How does a protein grip a surface that offers more charge and backbone than grease? The target is a DUF4352 domain-containing protein from Eubacteriales, and the site combines strands, including the run from Glu49 to Ser54, with loops bearing Asp28 and Asp55. A binder must replace the water around these polar groups with suitable partners while fitting against a few nonpolar residues, such as Ile50 and Met51. All structures and binding outcomes here are computed predictions, and none comes from an assay.

The target sequence: MLEKVGFELGEKKYVCISVRSTNGKPFDVTSAKYVLRNGEQEENLGTCEIMQKSDTETLLSALIQPMIKGGSYTLEFTYEIPPEILKHEVRIYVS

The starting binder, a nanobody: EVQLLESGGGLVQAGDSLRLSCAASGRTSSLRSMGWFRQAPGKEREFVAAINLRLGRPYYADSVKGRFTISRDNAKNTVYLQMNSLKPEDTAIYYCAALKVWASNIARWLENVDYWGQGTQVTVSS

Predicted complex (target, then binder):
């Protein structure tokens, strides 16, 4: 439920996720990208905006405009905190 | 509170180099990035260069890339702008800027500047 974001068809807006340190240690996201899929089709992909809010919190933002009403949309974030490569998925619903 | 003090401006000829310095004092531990903006007479203030203070990762405006180098000395809370191959269009007041955030999109930097220096004049004659 909390990882579902609604769009009206034609909207272009940011979807943001917050990456936070679980052990209190500082971290840096060195790269971040996203893929917007409808089912198995990659509709859009690109580079996330990265905003380091503190030593322990970084926001990743993807600007998307889903083009198909309804659909089985997922938005997958892939980001690097070397040596780790991490992923997070958000469901998108277009009405 | 953070105070920023620029130095190193002046009058030079086209093709010359200058090095600007910006020393930060006060509550500098909250800073995540520092950089330089410039403003020519009658124009809006524009981004020149910035550096992520923790990672040392620099960013540059396209107009200065390859000619300017930003660097930091965290022990002195100071950033430097080495300006090489100066052109008359580089003439401007150069302002040191400090931010409590770091953003990968340079368009976010002007609206997120928390502290400004008083500026130092750079004049490049042809």
């Amino acid at each position: 439920m909390l990882e579902k974001v609604g769009f009206e068809l034609g909207e272009k807006k940011y979807v943001c996720i917050s990456v936070r340190s679980t052990n209190g240690k500082p971290f840096d996201v060195t790269s971040a990208k996203y893929v917007l899929r409808n089912g198995e089709q990659e509709e859009n992909l690109g580079t996330c905006e990265i905003m380091q809010k503190s030593d322990t919190e970084t926001l990743l933002s993807a600007l998307i405009q889903p083009m198909i009403k309804g659909g089985s949309y997922t938005l997958e974030f892939t980001y690097e905190i070397p040596p780790e490569i991490l992923k997070h998925e958000v469901r998108i619903y277009v009405s | 509170e953070v105070q920023l003090l620029e130095s190193g401006g002046g009058l030079v000829q086209a093709g010359d180099s200058l090095r600007l310095s910006c020393a930060a004092s006060g509550r500098t531990s909250s800073l995540r990035s520092m950089g330089w903006f410039r403003q020519a007479p009658g124009k809006e203030r524009e981004f020149v260069a910035a550096i992520n203070l923790r990672l040392g990762r620099p960013y540059y405006a396209d107009s200065v890339k390859g000619r300017f180098t930003i660097s930091r000395d965290n022990a002195k809370n100071t950033v430097y702008l080495q300006m090489n191959s100066l052109k008359p269009e580089d003439t401007a007041i150069y302002y040191c800027a400090a931010l409590k955030v770091w953003a990968s999109n340079i368009a976010r930097w002007l609206e997120n500047v928390d502290y400004w220096g008083q500026g130092t004049q750079v004049t490049v004659s042809s």

Residues are numbered sequentially along each chain, without an antibody numbering scheme. At the start, the binder's CDR1 loop pairs Arg32 with the target's Asp55, and CDR2 sets Arg54 and Leu55 against the target's Asp28. In CDR3, Trp102 and Ser104 make backbone hydrogen bonds with the target's Gln52 and Ile50, while Asn105 and Arg108 meet its Glu49. Each trial makes one swap in the working design, the best so far, and is judged against it.

R108Q, in CDR3, is expected to hurt binding. The binder's Arg108 forms a salt bridge with the target's Glu49 and a hydrogen bond with its Tyr14. With glutamine, the complex cannot be modelled reliably. Glutamine can still donate hydrogen bonds, but it is shorter and neutral, so the loss probably reflects missing charge or reach.

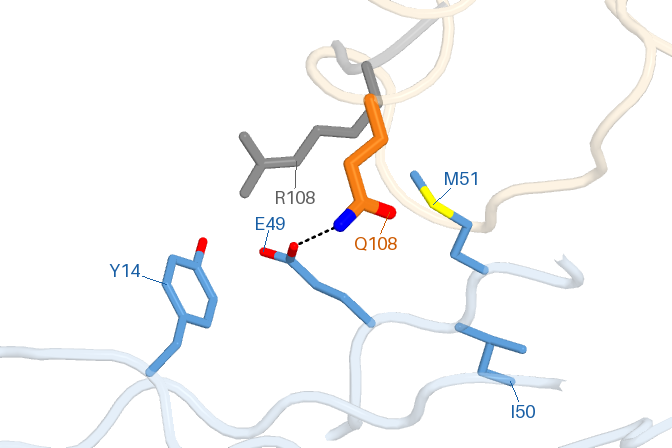
R108Q near the target's Tyr14, Glu49 and Met51, with the old side chain gray, the new one orange and target residues blue. Only one of the repeated predictions is pictured each time, with dashes for its possible hydrogen bonds; the text follows the consensus of the predictions, so the two can differ.

With R54S, in CDR2, predicted affinity is lower. Arg54 lies against the target's Asp28 and pairs with its charge, whereas the serine variant has no dependable placement. A short hydroxyl side chain is presumably a poor substitute for a long cation beside this carboxylate.

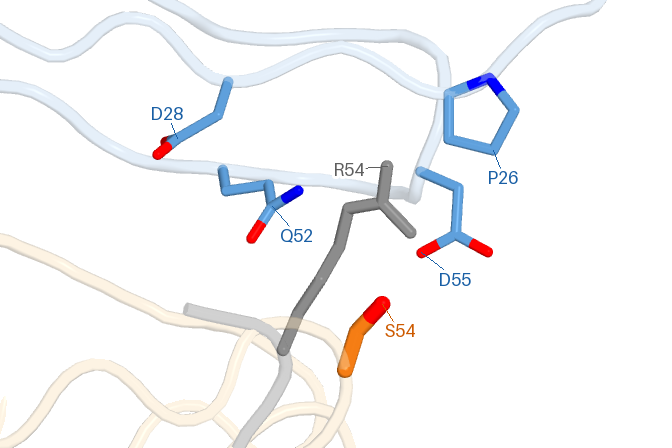
R54S with the target's Pro26, Asp28, Gln52 and Asp55.

R57S leaves predicted affinity about the same. Arg57, also in CDR2, only grazes the target's Thr30, and serine makes no lasting contact. An arginine without an acidic partner seems to contribute little. The working design is still the starting sequence.

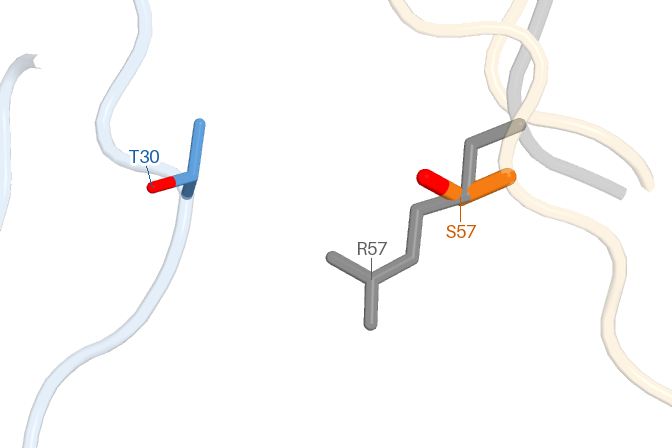
R57S beside the target's Thr30.

Predicted affinity is lower after S104Y. Ser104 of CDR3 nestles against the target's Ile50, bonding backbone to backbone and adding a second hydrogen bond to that residue's main chain. The tyrosine variant gives no trustworthy binding geometry. Its ring probably cannot fit where the two chains run so close.

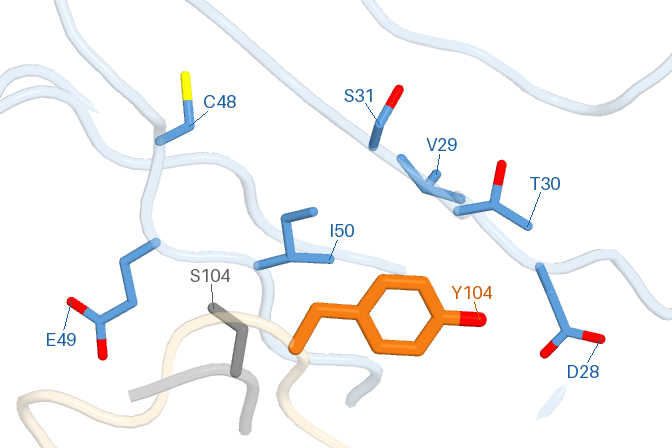
S104Y among the target's Val29, Thr30, Cys48, Glu49 and Ile50.

N105G is expected to hurt. Asn105 in CDR3 rests against the target's Glu49 and hydrogen-bonds to it; with glycine, the binder's placement becomes uncertain. Glycine removes the amide and loosens the backbone, and either effect could be responsible.

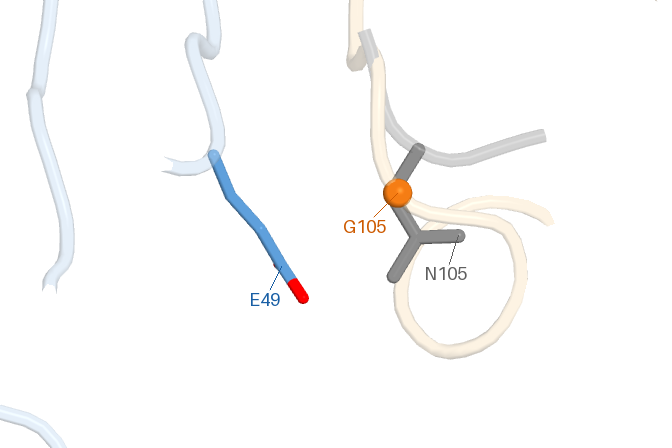
N105G beside the target's Glu49.

For L55K, predicted affinity is lower. The binder's Leu55 leans on the target's Asp28, and the lysine variant cannot be positioned with confidence. Lysine might look a natural partner for aspartate, but Arg54 already pairs with that charge. Leucine's compact nonpolar shape may matter more here than another cation.

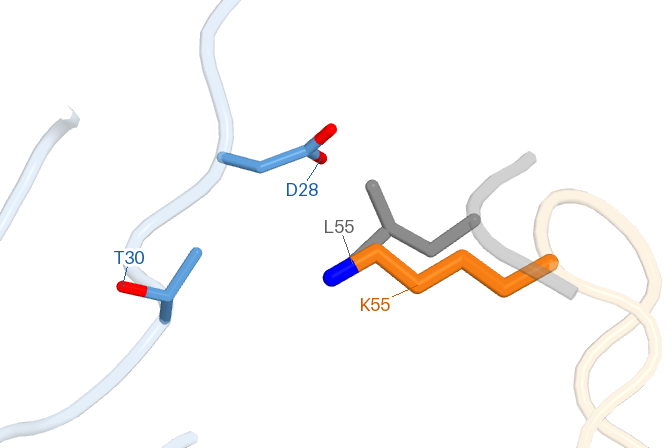
L55K near the target's Asp28 and Thr30.

I106P, in CDR3, is expected to help. Neither isoleucine nor proline keeps a contact with the target, so direct contacts do not explain the gain. Proline restricts backbone rotation and may hold the loop in a shape suited to binding. The working design now carries I106P.

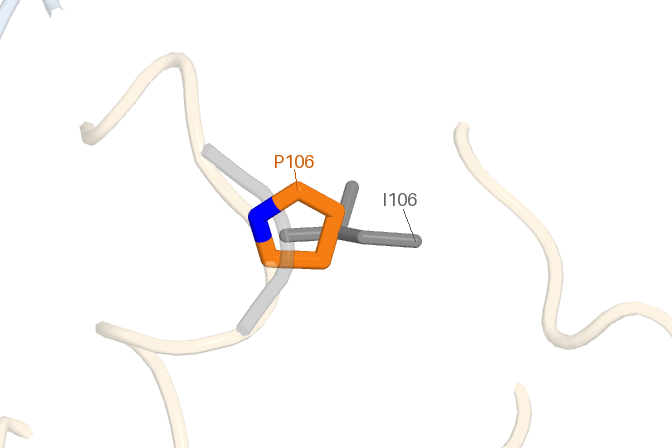
I106P, with no target residue close enough to be drawn.

R108A makes predicted affinity much lower. In the current working design, Arg108 touches the target's Met51 as well as bonding to Glu49 and Tyr14. Alanine leaves no convincing model of the complex. Since neither a neutral amide nor a methyl group can stand in, the long, charged side chain appears to be what counts.

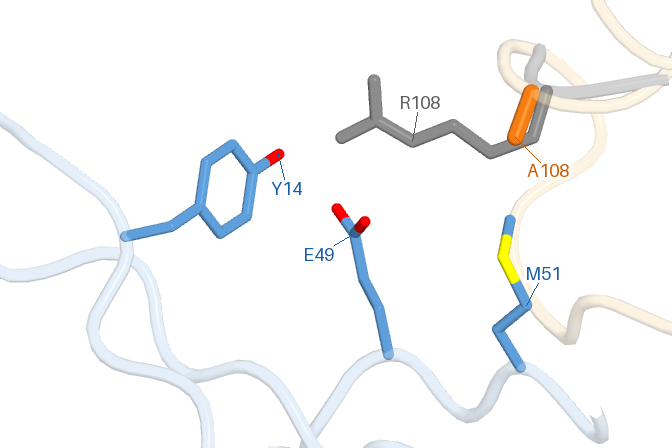
R108A with the target's Tyr14, Glu49 and Met51.

Predicted affinity is higher with A103F. Both the old alanine and the new phenylalanine at this CDR3 position touch the target's Met51, but a ring offers the flexible, sulfur-bearing side chain a broader nonpolar face, which plausibly explains the gain. Elsewhere, the binder's Arg108 loses its contact with Met51, and Arg32 gains one with the target's Gln52. The working design becomes A103F+I106P.

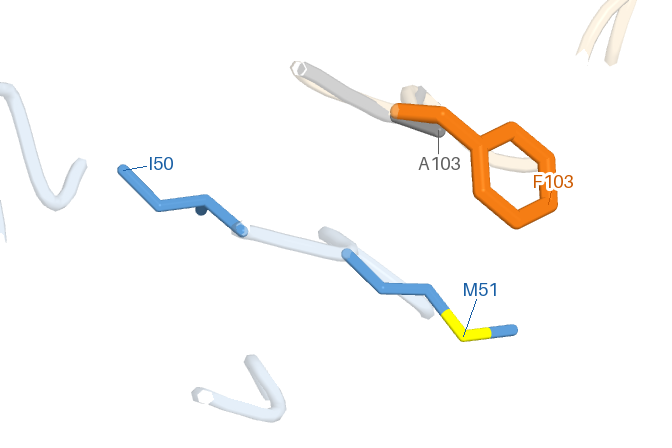
A103F beside the target's Ile50 and Met51.

R32Q, in CDR1, makes little difference to predicted affinity. Arg32 lies against the target's Gln52 and Ser54 and forms a salt bridge with Asp55. Glutamine keeps the Ser54 contact and hydrogen-bonds to Gln52 and Asp55, while the binder's Asn52 gains a hydrogen bond to the target's Gln52. These neutral bonds apparently make up for the lost ion pair. The working design retains arginine.

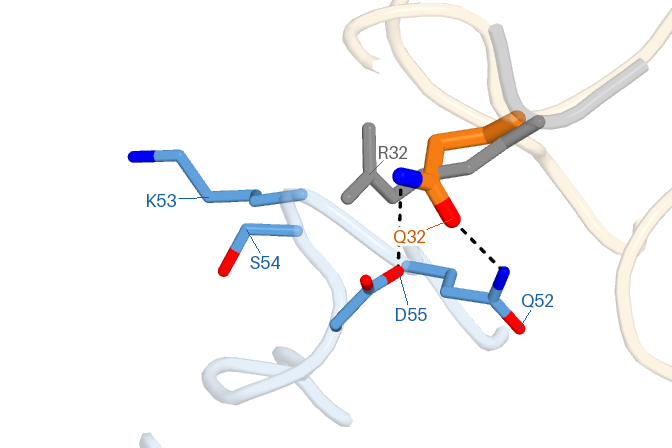
R32Q with the target's Gln52, Lys53, Ser54 and Asp55.

N52R is expected to help greatly. The binder's Asn52, in CDR2, hardly reaches the target's Gln52. Arginine hydrogen-bonds both to that residue and to the backbone of the target's Val29. Its length and multiple donors thus link a loop and a strand of the site, the likely source of the gain, even though Arg108 loses its hydrogen bond to the target's Tyr14. The swap joins the working design, giving N52R+A103F+I106P.

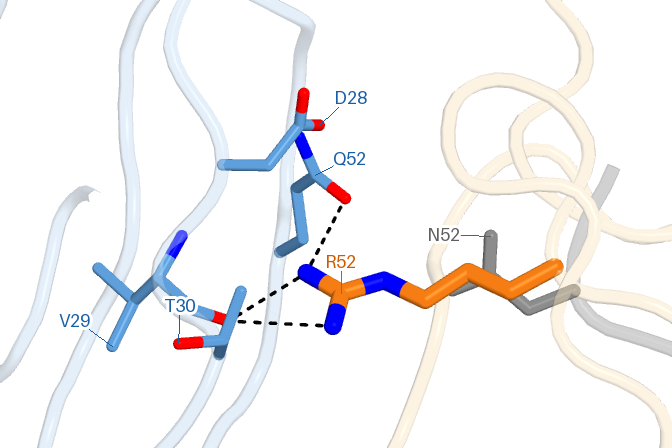
N52R among the target's Asp28, Val29, Thr30 and Gln52.

After F103Y, predicted affinity is essentially unchanged. Tyrosine lies on the target's Met51 as phenylalanine does, and its hydroxyl finds no new partner. This supports the idea that the ring is the useful part. Phenylalanine stays.

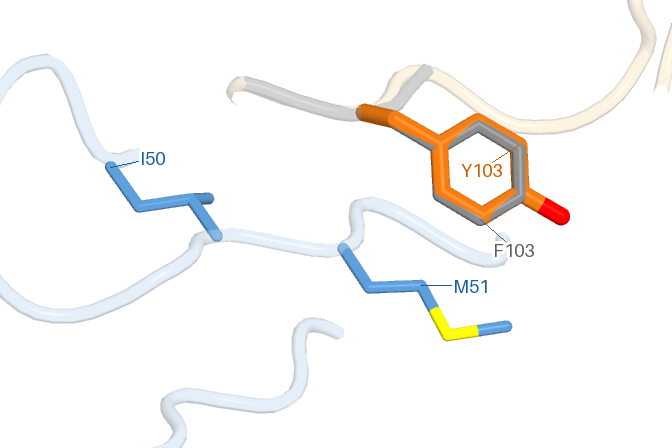
F103Y beside the target's Ile50 and Met51.

L55I is expected neither to help nor to hurt appreciably. Isoleucine preserves leucine's contact with the target's Asp28, suggesting that either branched nonpolar side chain fills the space adequately. The working design keeps leucine.

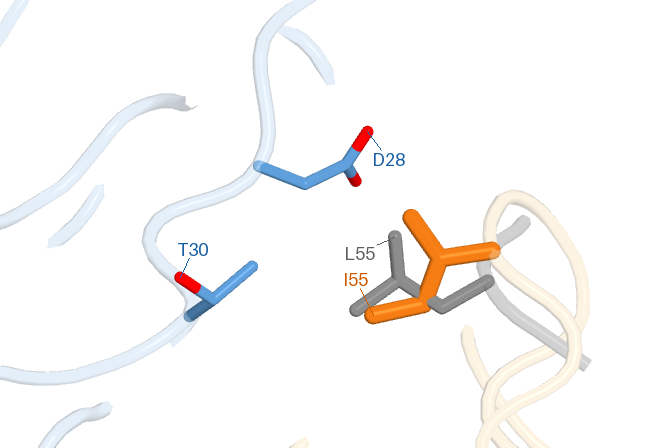
L55I near the target's Asp28 and Thr30.

With L55P, predicted affinity is lower. Proline does not maintain leucine's contact with the target's Asp28. Next door, the binder's Arg54 comes away from the target's Pro26 and gains a salt bridge with Asp55. Proline probably reshapes CDR2 as well as removing contact surface, and the added ion pair does not compensate.

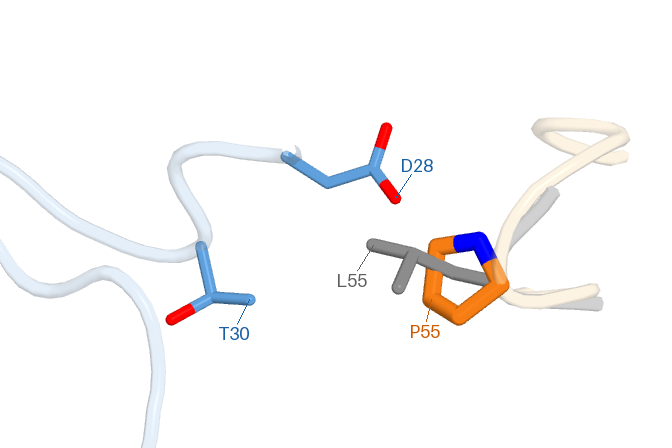
L55P near the target's Asp28 and Thr30.

R57W leaves predicted affinity roughly level. Tryptophan settles against the target's Thr30, which arginine merely brushes, yet the extra contact brings no clear benefit. With serine also tolerated, this position looks peripheral, and the swap is not carried forward.

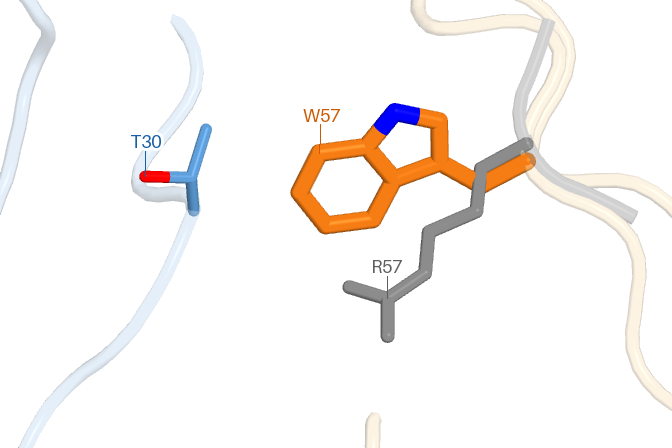
R57W beside the target's Thr30.

S104W is expected to hurt badly. Serine's close fit and two hydrogen bonds with the target's Ile50 give way to a complex with no reliable arrangement. As with tyrosine, the likely cause is a bulky ring keeping the backbones apart.

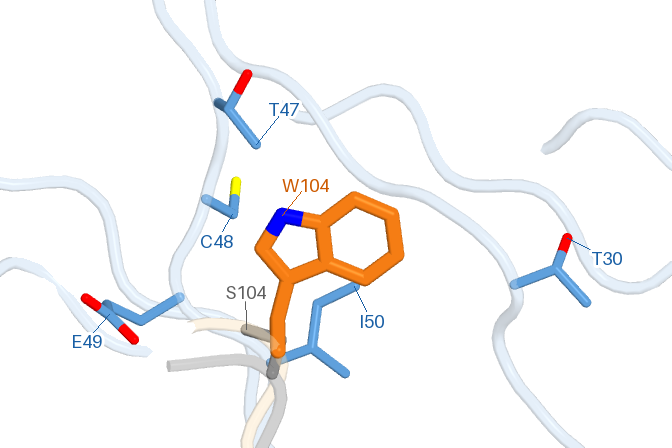
S104W among the target's Thr30, Thr47, Cys48, Glu49 and Ile50.

The best design overall is N52R+A103F+I106P. Its interface is modelled with confidence, and its predicted affinity is much higher than that of the starting nanobody.

Its sequence: EVQLLESGGGLVQAGDSLRLSCAASGRTSSLRSMGWFRQAPGKEREFVAAIRLRLGRPYYADSVKGRFTISRDNAKNTVYLQMNSLKPEDTAIYYCAALKVWFSNPARWLENVDYWGQGTQVTVSS

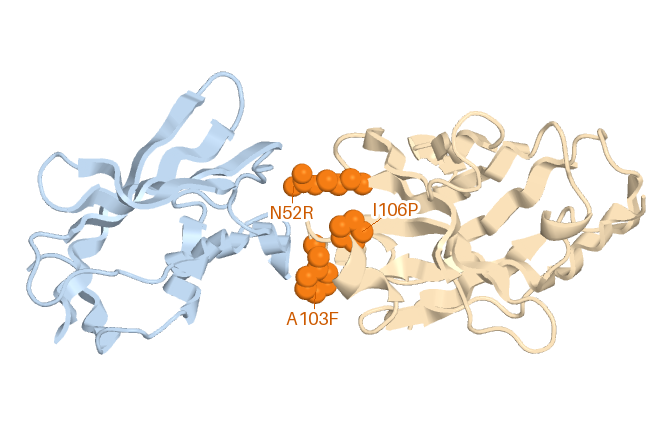
The whole final complex, with the target pale blue, the binder pale orange and the side chains that differ from the start as orange spheres.

The predictions favor a binder that lays CDR3 along the target's strand, with Trp102 and Ser104 bonding to the backbones of Gln52 and Ile50. Val101 also touches the target's Met51 and Lys53, though neither it nor Trp102 is tested by a swap. Binder position 104 suits a small hydroxyl side chain, 103 an aromatic ring against Met51, and 106 a proline, perhaps for loop shape. The target's Glu49 is best served by the amide of Asn105 and the charge of Arg108.

In CDR2, the predictions favor arginine at 52 to reach the target's Val29 and Gln52, arginine at 54 to pair with its Asp28, and leucine or isoleucine at 55. Binder position 32 accepts arginine or glutamine, and 57 tolerates very different side chains. The swaps to avoid are those that put large rings at 104, glycine at 105, lysine or proline at 55, or shorter, neutral residues in place of Arg54 and Arg108.